# Mutational analysis of a nanobody designed against the toxin RelE

Target, the addiction module toxin RelE from Cyclobacteriaceae: MKVNVQLSKEAENDVLESFRWYESAKKGLGDEFLERLDFALNVIGENPVAYSFRYKKLVRAYPMNQFPFLILYIVKEGFVDVISIFHTSQNPKVWKKRI

Starting nanobody (VHH): EVQLVESGGGLVQAGDSLRLSCTASGRTSNIKYMAWFRQAPGKEREFVSVIRWYSGRTDYADSVRGRFSISADSAKNTVYLQMNSLKPEDTAVYYCAVKLYGSGSPDVRSGLSLHWGQGTQVTVSS

The site comprised a helical surface of the target, with hydrophobic residues (Val15, Leu16, Phe19, Leu34, Leu37, Leu41) among acidic ones (Glu12, Glu23, Asp31, Glu35, Asp38), and a strand running through Leu7. Nanobody residues are numbered sequentially rather than by an antibody scheme.

All structures and effects on binding were computed, not measured. Each candidate was made from, and compared with, the best design so far, termed the baseline.

## 1. Y54L and G104I

Predicted affinity class for Y54L with G104I: severely compromised. In the starting binder, Tyr54 (CDR2) lay against target Val15, Leu16 and Leu34, and the backbone of Gly104 (CDR3) hydrogen-bonded to target Asn42. The candidate had no reliable pose, so neither the smaller leucine nor the bulkier isoleucine could be singled out.

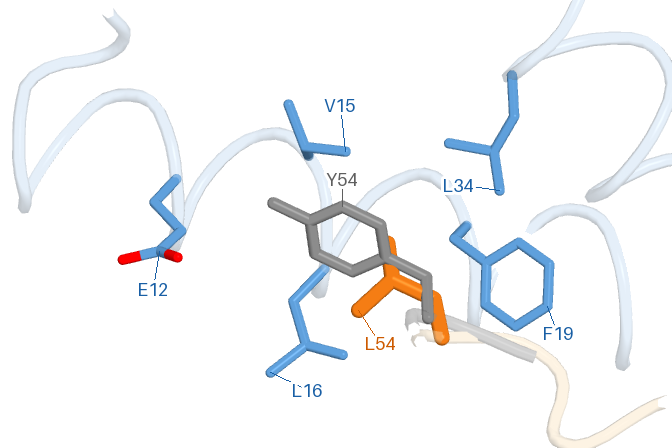
Y54L beside target Glu12, Val15, Leu16, Phe19 and Leu34, with the old side chain gray, the new one orange and target residues blue. These views use one predicted model apiece and draw its polar contacts as dashes; the description keeps to bonds found in a majority of the models.

## 2. K32R and Y54R

The computed effect of K32R with Y54R on binding was strongly unfavorable. Binder Lys32 (CDR1) had formed salt bridges with target Glu35 and Asp38. No dependable pose emerged. Arginine preserved the charge at 32 but introduced one at 54, facing hydrophobic residues, which seemed the likelier problem.

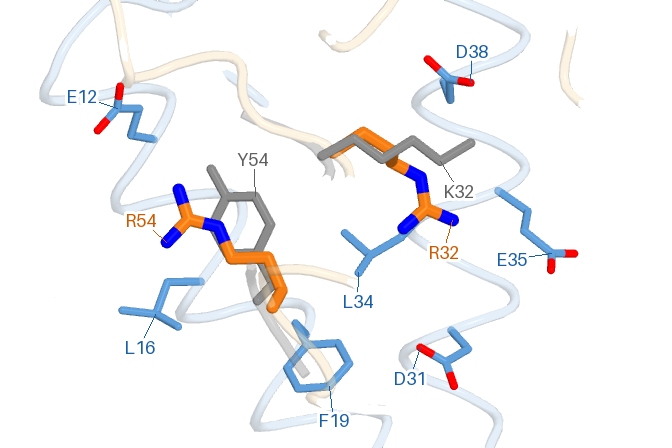
Y54R and K32R with target Glu12, Leu16, Phe19, Asp31, Leu34, Glu35 and Asp38.

## 3. N30S and Y54I

In silico, the affinity of the N30S/Y54I candidate improved over the baseline. Binder Asn30 (CDR1) had hydrogen-bonded to the target backbone at Val5, whereas Ser30 did so at Leu7. Binder Ile54 kept target Leu34 and exchanged Val15 and Leu16 for Phe19, suggesting that a compact, branched side chain suited this patch. Credit could not be divided, and both mutations were carried forward.

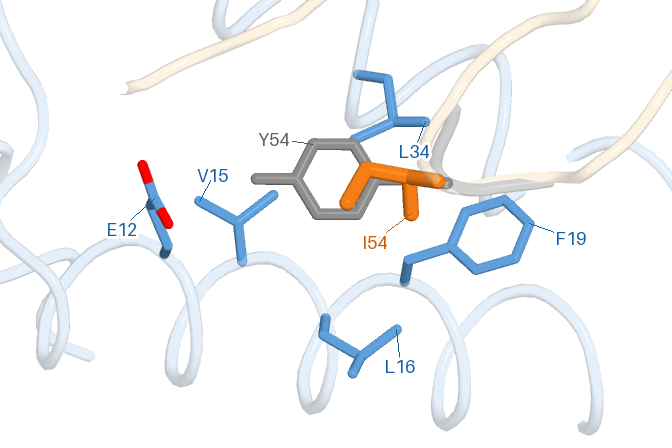
Y54I with target Glu12, Val15, Leu16, Phe19 and Leu34.

## 4. I54F and R57S

When introduced together, I54F and R57S were predicted to impair binding. Binder Phe54 reached target Glu12, Val15, Leu16 and Leu34 but not Phe19. In the same loop, Ser57 made no lasting contact where Arg57 had formed a salt bridge with target Asp31. Either loss could have contributed.

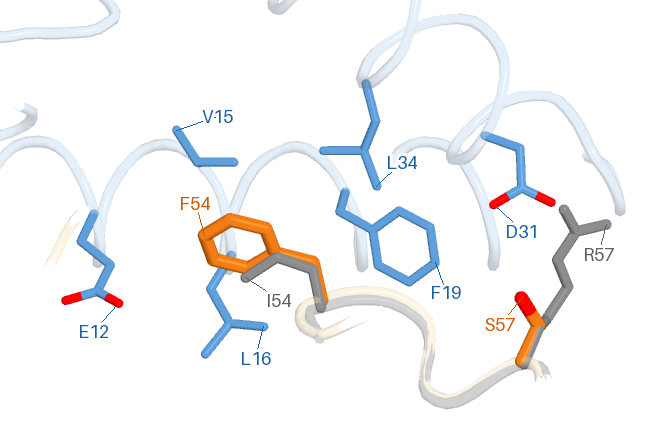
I54F and R57S with target Glu12, Val15, Leu16, Phe19, Asp31 and Leu34.

## 5. S105R and D107N

Compared with the baseline, S105R with D107N produced looser modelled binding. Neither CDR3 position had engaged the target consistently. Binder Arg105 only grazed target Phe39 and Asn42, Asn107 remained uninvolved, and binder Lys99 gained a salt bridge to target Asp38. These contacts did not explain the decline.

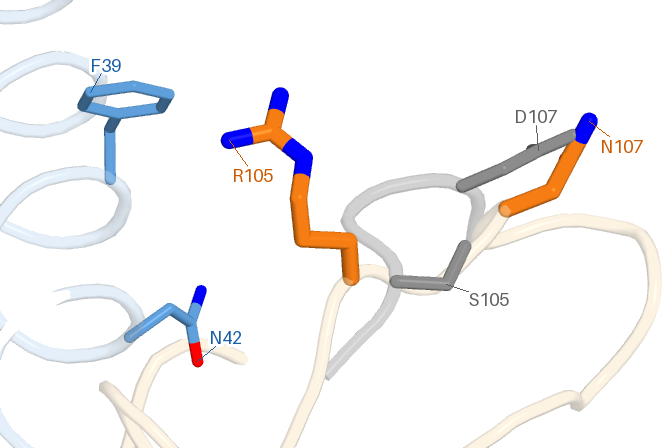
S105R and D107N with target Phe39 and Asn42.

## 6. Y101F and S110T

Predicted affinity class for Y101F with S110T: essentially unaltered. Binder Tyr101 (CDR3) had rested on target Asp38 and Leu41. Phe101 added Leu34, and the salt bridge from binder Lys99 reappeared, while position 110 made no persistent contact in either form. The tyrosine hydroxyl seemed dispensable, but the baseline was retained.

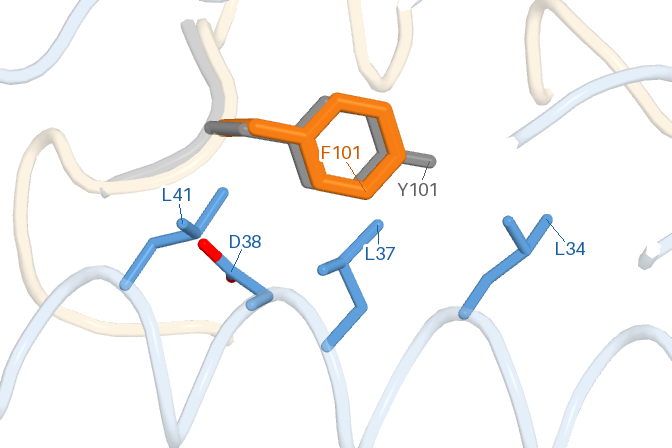
Y101F with target Leu34, Leu37, Asp38 and Leu41.

## 7. K32L and S105R

The computed effect of K32L with S105R on binding was negligible. Binder Leu32 still touched target Asp38 but gave up both of the lysine's salt bridges, and Arg105 merely brushed target Asn42. New bonds from binder Ser29, Ser55 and Lys99 to target Glu12, Asp31 and Asp38, respectively, may have compensated. Neither mutation was kept.

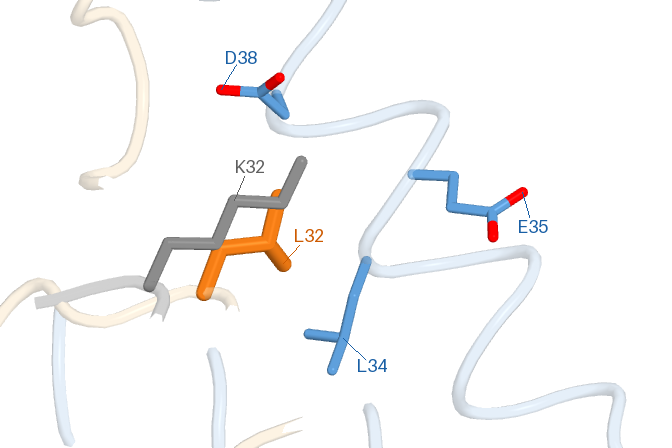
K32L with target Leu34, Glu35 and Asp38.

## 8. S30D and G102D

In silico, the affinity of the S30D/G102D candidate fell far below the baseline. Binder Ser30 had bonded to the target backbone at Leu7, and the backbone of Gly102 (CDR3) to target Lys2 and Asp38. The candidate could not be placed reliably, plausibly because two added carboxylates were repelled by the acidic surface.

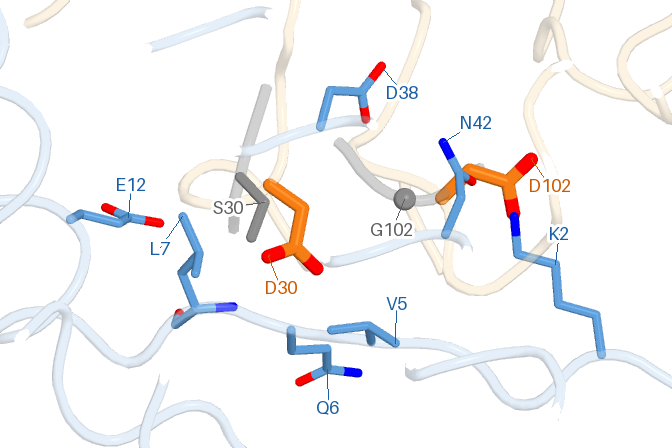
S30D and G102D, with the variant laid onto the earlier design's pose, beside target Lys2, Val5, Gln6, Leu7, Glu12, Asp38 and Asn42.

## 9. I54L and Y101E

Introducing I54L with Y101E was predicted to impair binding severely, and no credible pose was found. Leucine was a conservative replacement for binder Ile54, which had contacted target Phe19 and Leu34. Glutamate at 101 replaced a ring with a negative charge beside target Asp38 and Leu41. That change seemed harsher, although leucine at 54 had also featured in candidate 1.

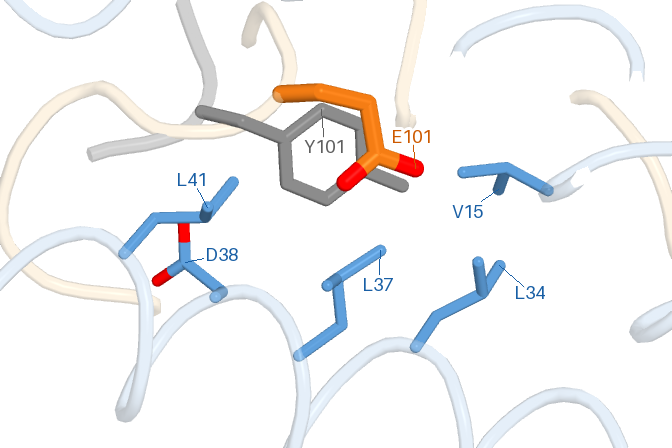
Y101E with target Val15, Leu34, Leu37, Asp38 and Leu41.

## 10. G102D and P106F

Relative to the baseline, G102D with P106F produced much looser modelled binding, with no trustworthy pose. Binder Pro106 had made no regular target contact, though it may have shaped CDR3. The shared outcome with candidate 8 suggested that aspartate at 102 crowded the loop or repelled target Asp38, but it was never tested alone.

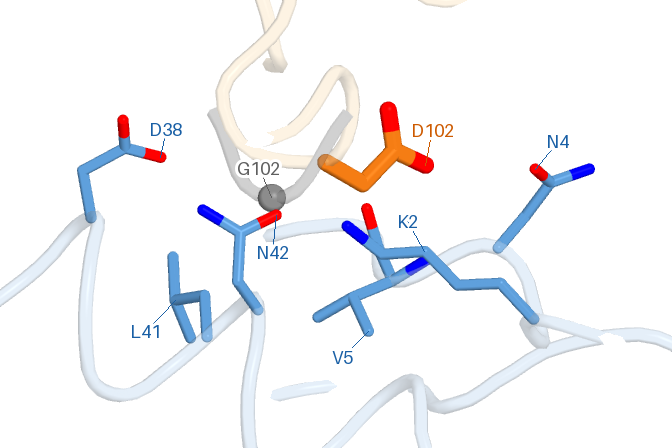
G102D, with the variant laid onto the earlier design's pose, beside target Lys2, Asn4, Val5, Asp38, Leu41 and Asn42.

## 11. S30N and I54F

Predicted affinity class for S30N with I54F: compromised. Binder Asn30 returned to the target backbone at Val5, and Phe54 contacted target Val15, Leu16 and Leu34 but missed Phe19. Binder Tyr101 also lost target Leu41. The pattern resembled the starting design, consistent with a preference for the serine and isoleucine pair.

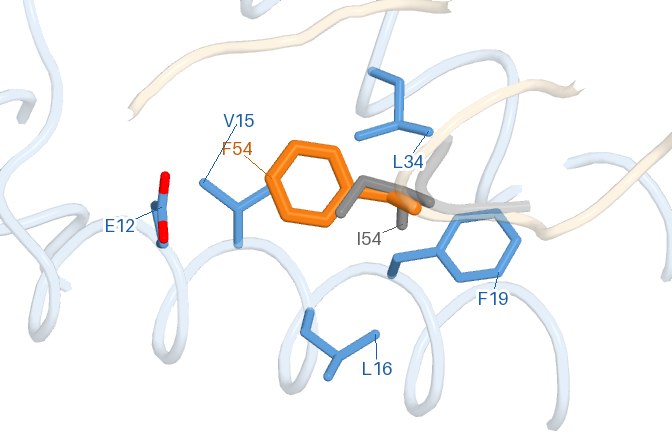
I54F with target Glu12, Val15, Leu16, Phe19 and Leu34.

## 12. Y101F and L114F

The computed effect of Y101F with L114F on binding was favorable. Binder Phe101 added target Leu34 and Leu37 to Asp38 and Leu41, a largely nonpolar setting suited to a plain ring. Binder Tyr33 gained a hydrogen bond to target Glu35, and Lys99 a salt bridge to target Asp38.

Position 114 (CDR3) had no stable target contact before or after. Because Y101F had been neutral alongside S110T, Phe114 may have helped indirectly. Both mutations entered the baseline.

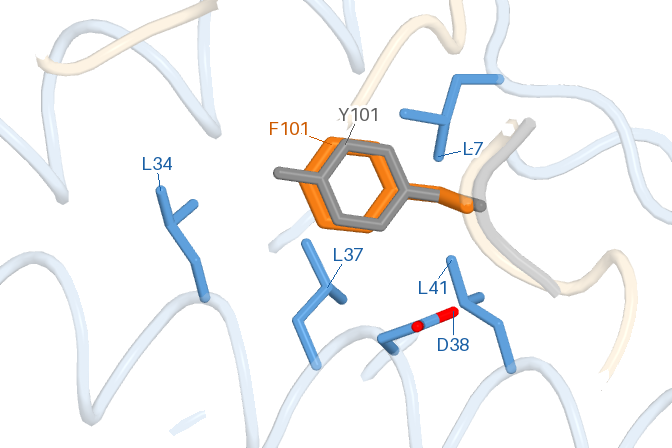
Y101F with target Leu7, Leu34, Leu37, Asp38 and Leu41.

## 13. K32L

In silico, the affinity of the K32L candidate rose above the baseline, and the mutation was adopted. Binder Leu32 stayed against target Asp38 without the lysine's two salt bridges. Binder Ser29 and Ser30 released the target backbone at Leu7, while Ser29 bonded to target Glu12, Ser55 bonded to target Asp31 and Phe101 reached target Leu7.

With binder Tyr33 and Lys99 already engaging the same two acids, the lysine may have been redundant. The neutral result of candidate 7 could have reflected S105R or the earlier background.

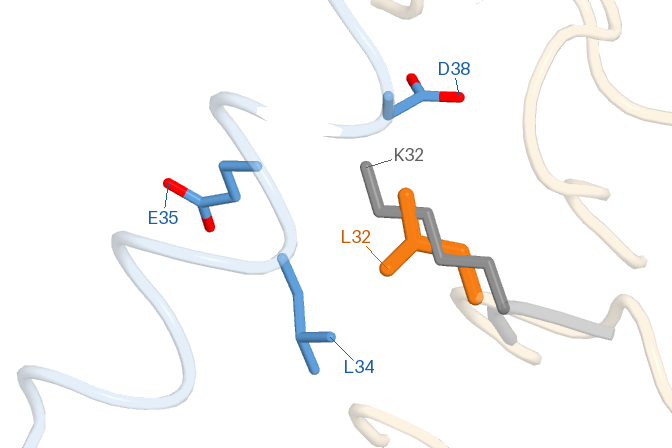
K32L with target Leu34, Glu35 and Asp38.

## 14. S29K and G104W

When introduced into this binder, S29K and G104W were predicted to weaken binding. Binder Lys29 touched target Glu12 without the serine's hydrogen bond. Trp104 spread over target Asp38, Phe39 and Asn42 but lost the glycine's backbone bond to Asn42. Binder Tyr33 and Arg52 both disengaged from target Glu35, so added bulk apparently did not repay the lost polar bonds.

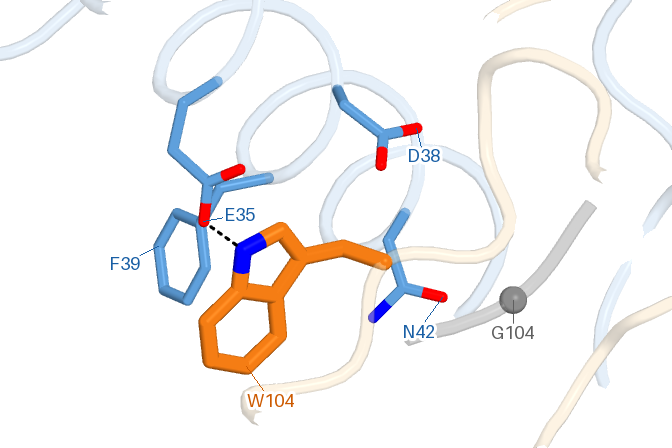
G104W, with the old binder laid onto the new pose, beside target Glu35, Asp38, Phe39 and Asn42.

## 15. R57Y and G104N

Against the baseline, R57Y with G104N produced far looser modelled binding. Binder Tyr57 made no sustained contact where arginine had formed salt bridges with target Glu23 and Asp31. Binder Asn104 lay against target Phe39 and Asn42, and its backbone bond shifted from Asn42 to Asp38. Binder Tyr33 and Lys99 also lost their acidic partners, so weakened charge pairing was a likely contributor.

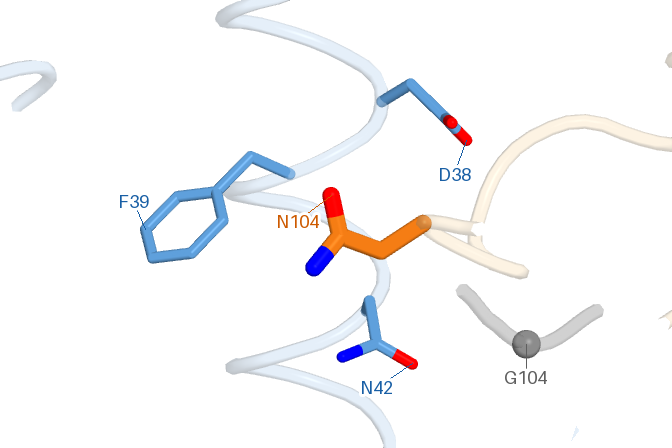
G104N, with the old binder laid onto the new pose, beside target Asp38, Phe39 and Asn42.

## 16. L32M and F101P

Predicted affinity class for L32M with F101P: severely compromised. Binder Met32 kept target Asp38 and added Leu41. Binder Pro101 touched target Val5, Leu7 and Leu41 but lost the ring's contacts with Leu34, Leu37 and Asp38, and neighboring Gly102 lost its backbone bond to target Asp38. Proline probably underfilled the site and constrained the loop, although methionine was not assessed separately.

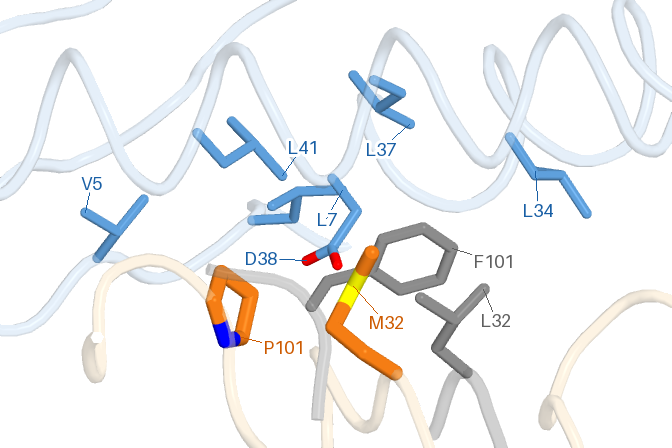
F101P and L32M with target Val5, Leu7, Leu34, Leu37, Asp38 and Leu41.

## Final design and target preferences

Candidate 13 was the best overall, carrying N30S, K32L, Y54I, Y101F and L114F. Its interface was modelled with confidence, and its predicted binding was far better than that of the starting nanobody.

Final sequence: EVQLVESGGGLVQAGDSLRLSCTASGRTSSILYMAWFRQAPGKEREFVSVIRWISGRTDYADSVRGRFSISADSAKNTVYLQMNSLKPEDTAVYYCAVKLFGSGSPDVRSGLSFHWGQGTQVTVSS

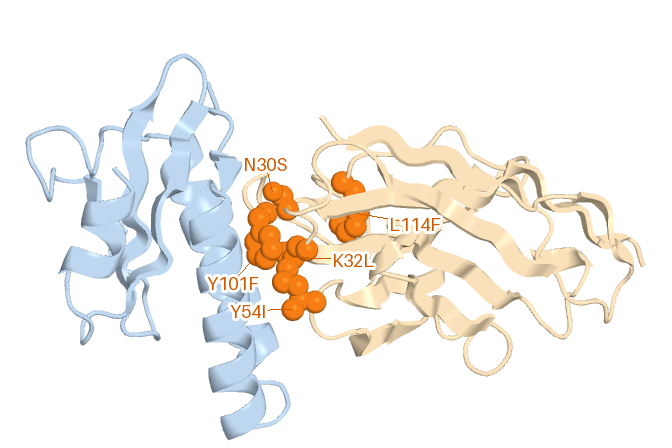
The final complex, with the target pale blue, the binder pale orange and side chains that differ from the start shown as orange spheres.

The predictions favored two hydrophobic anchors on the binder: isoleucine at 54 against target Leu16, Phe19 and Leu34, and phenylalanine at 101 against target Leu7, Leu34, Leu37 and Leu41. Around them, binder Arg57 paired with target Glu23 and Asp31, Arg52 with Glu35, and Lys99 with Asp38. Binder Ser29, Tyr33 and Ser55 supplied hydrogen bonds. In this setting, leucine was preferred to lysine at 32, so not every salt bridge was worth keeping.

The predictions also favored retaining binder Gly102, Ser103 and Gly104, whose backbone bonded to target Asp38 and Asn42. They disfavored replacing either glycine or Arg57, placing acids at 30, 101 or 102, proline at 101, and arginine, leucine or phenylalanine at 54. Each of these was tested alongside a second mutation, so the individual cautions remained inferences.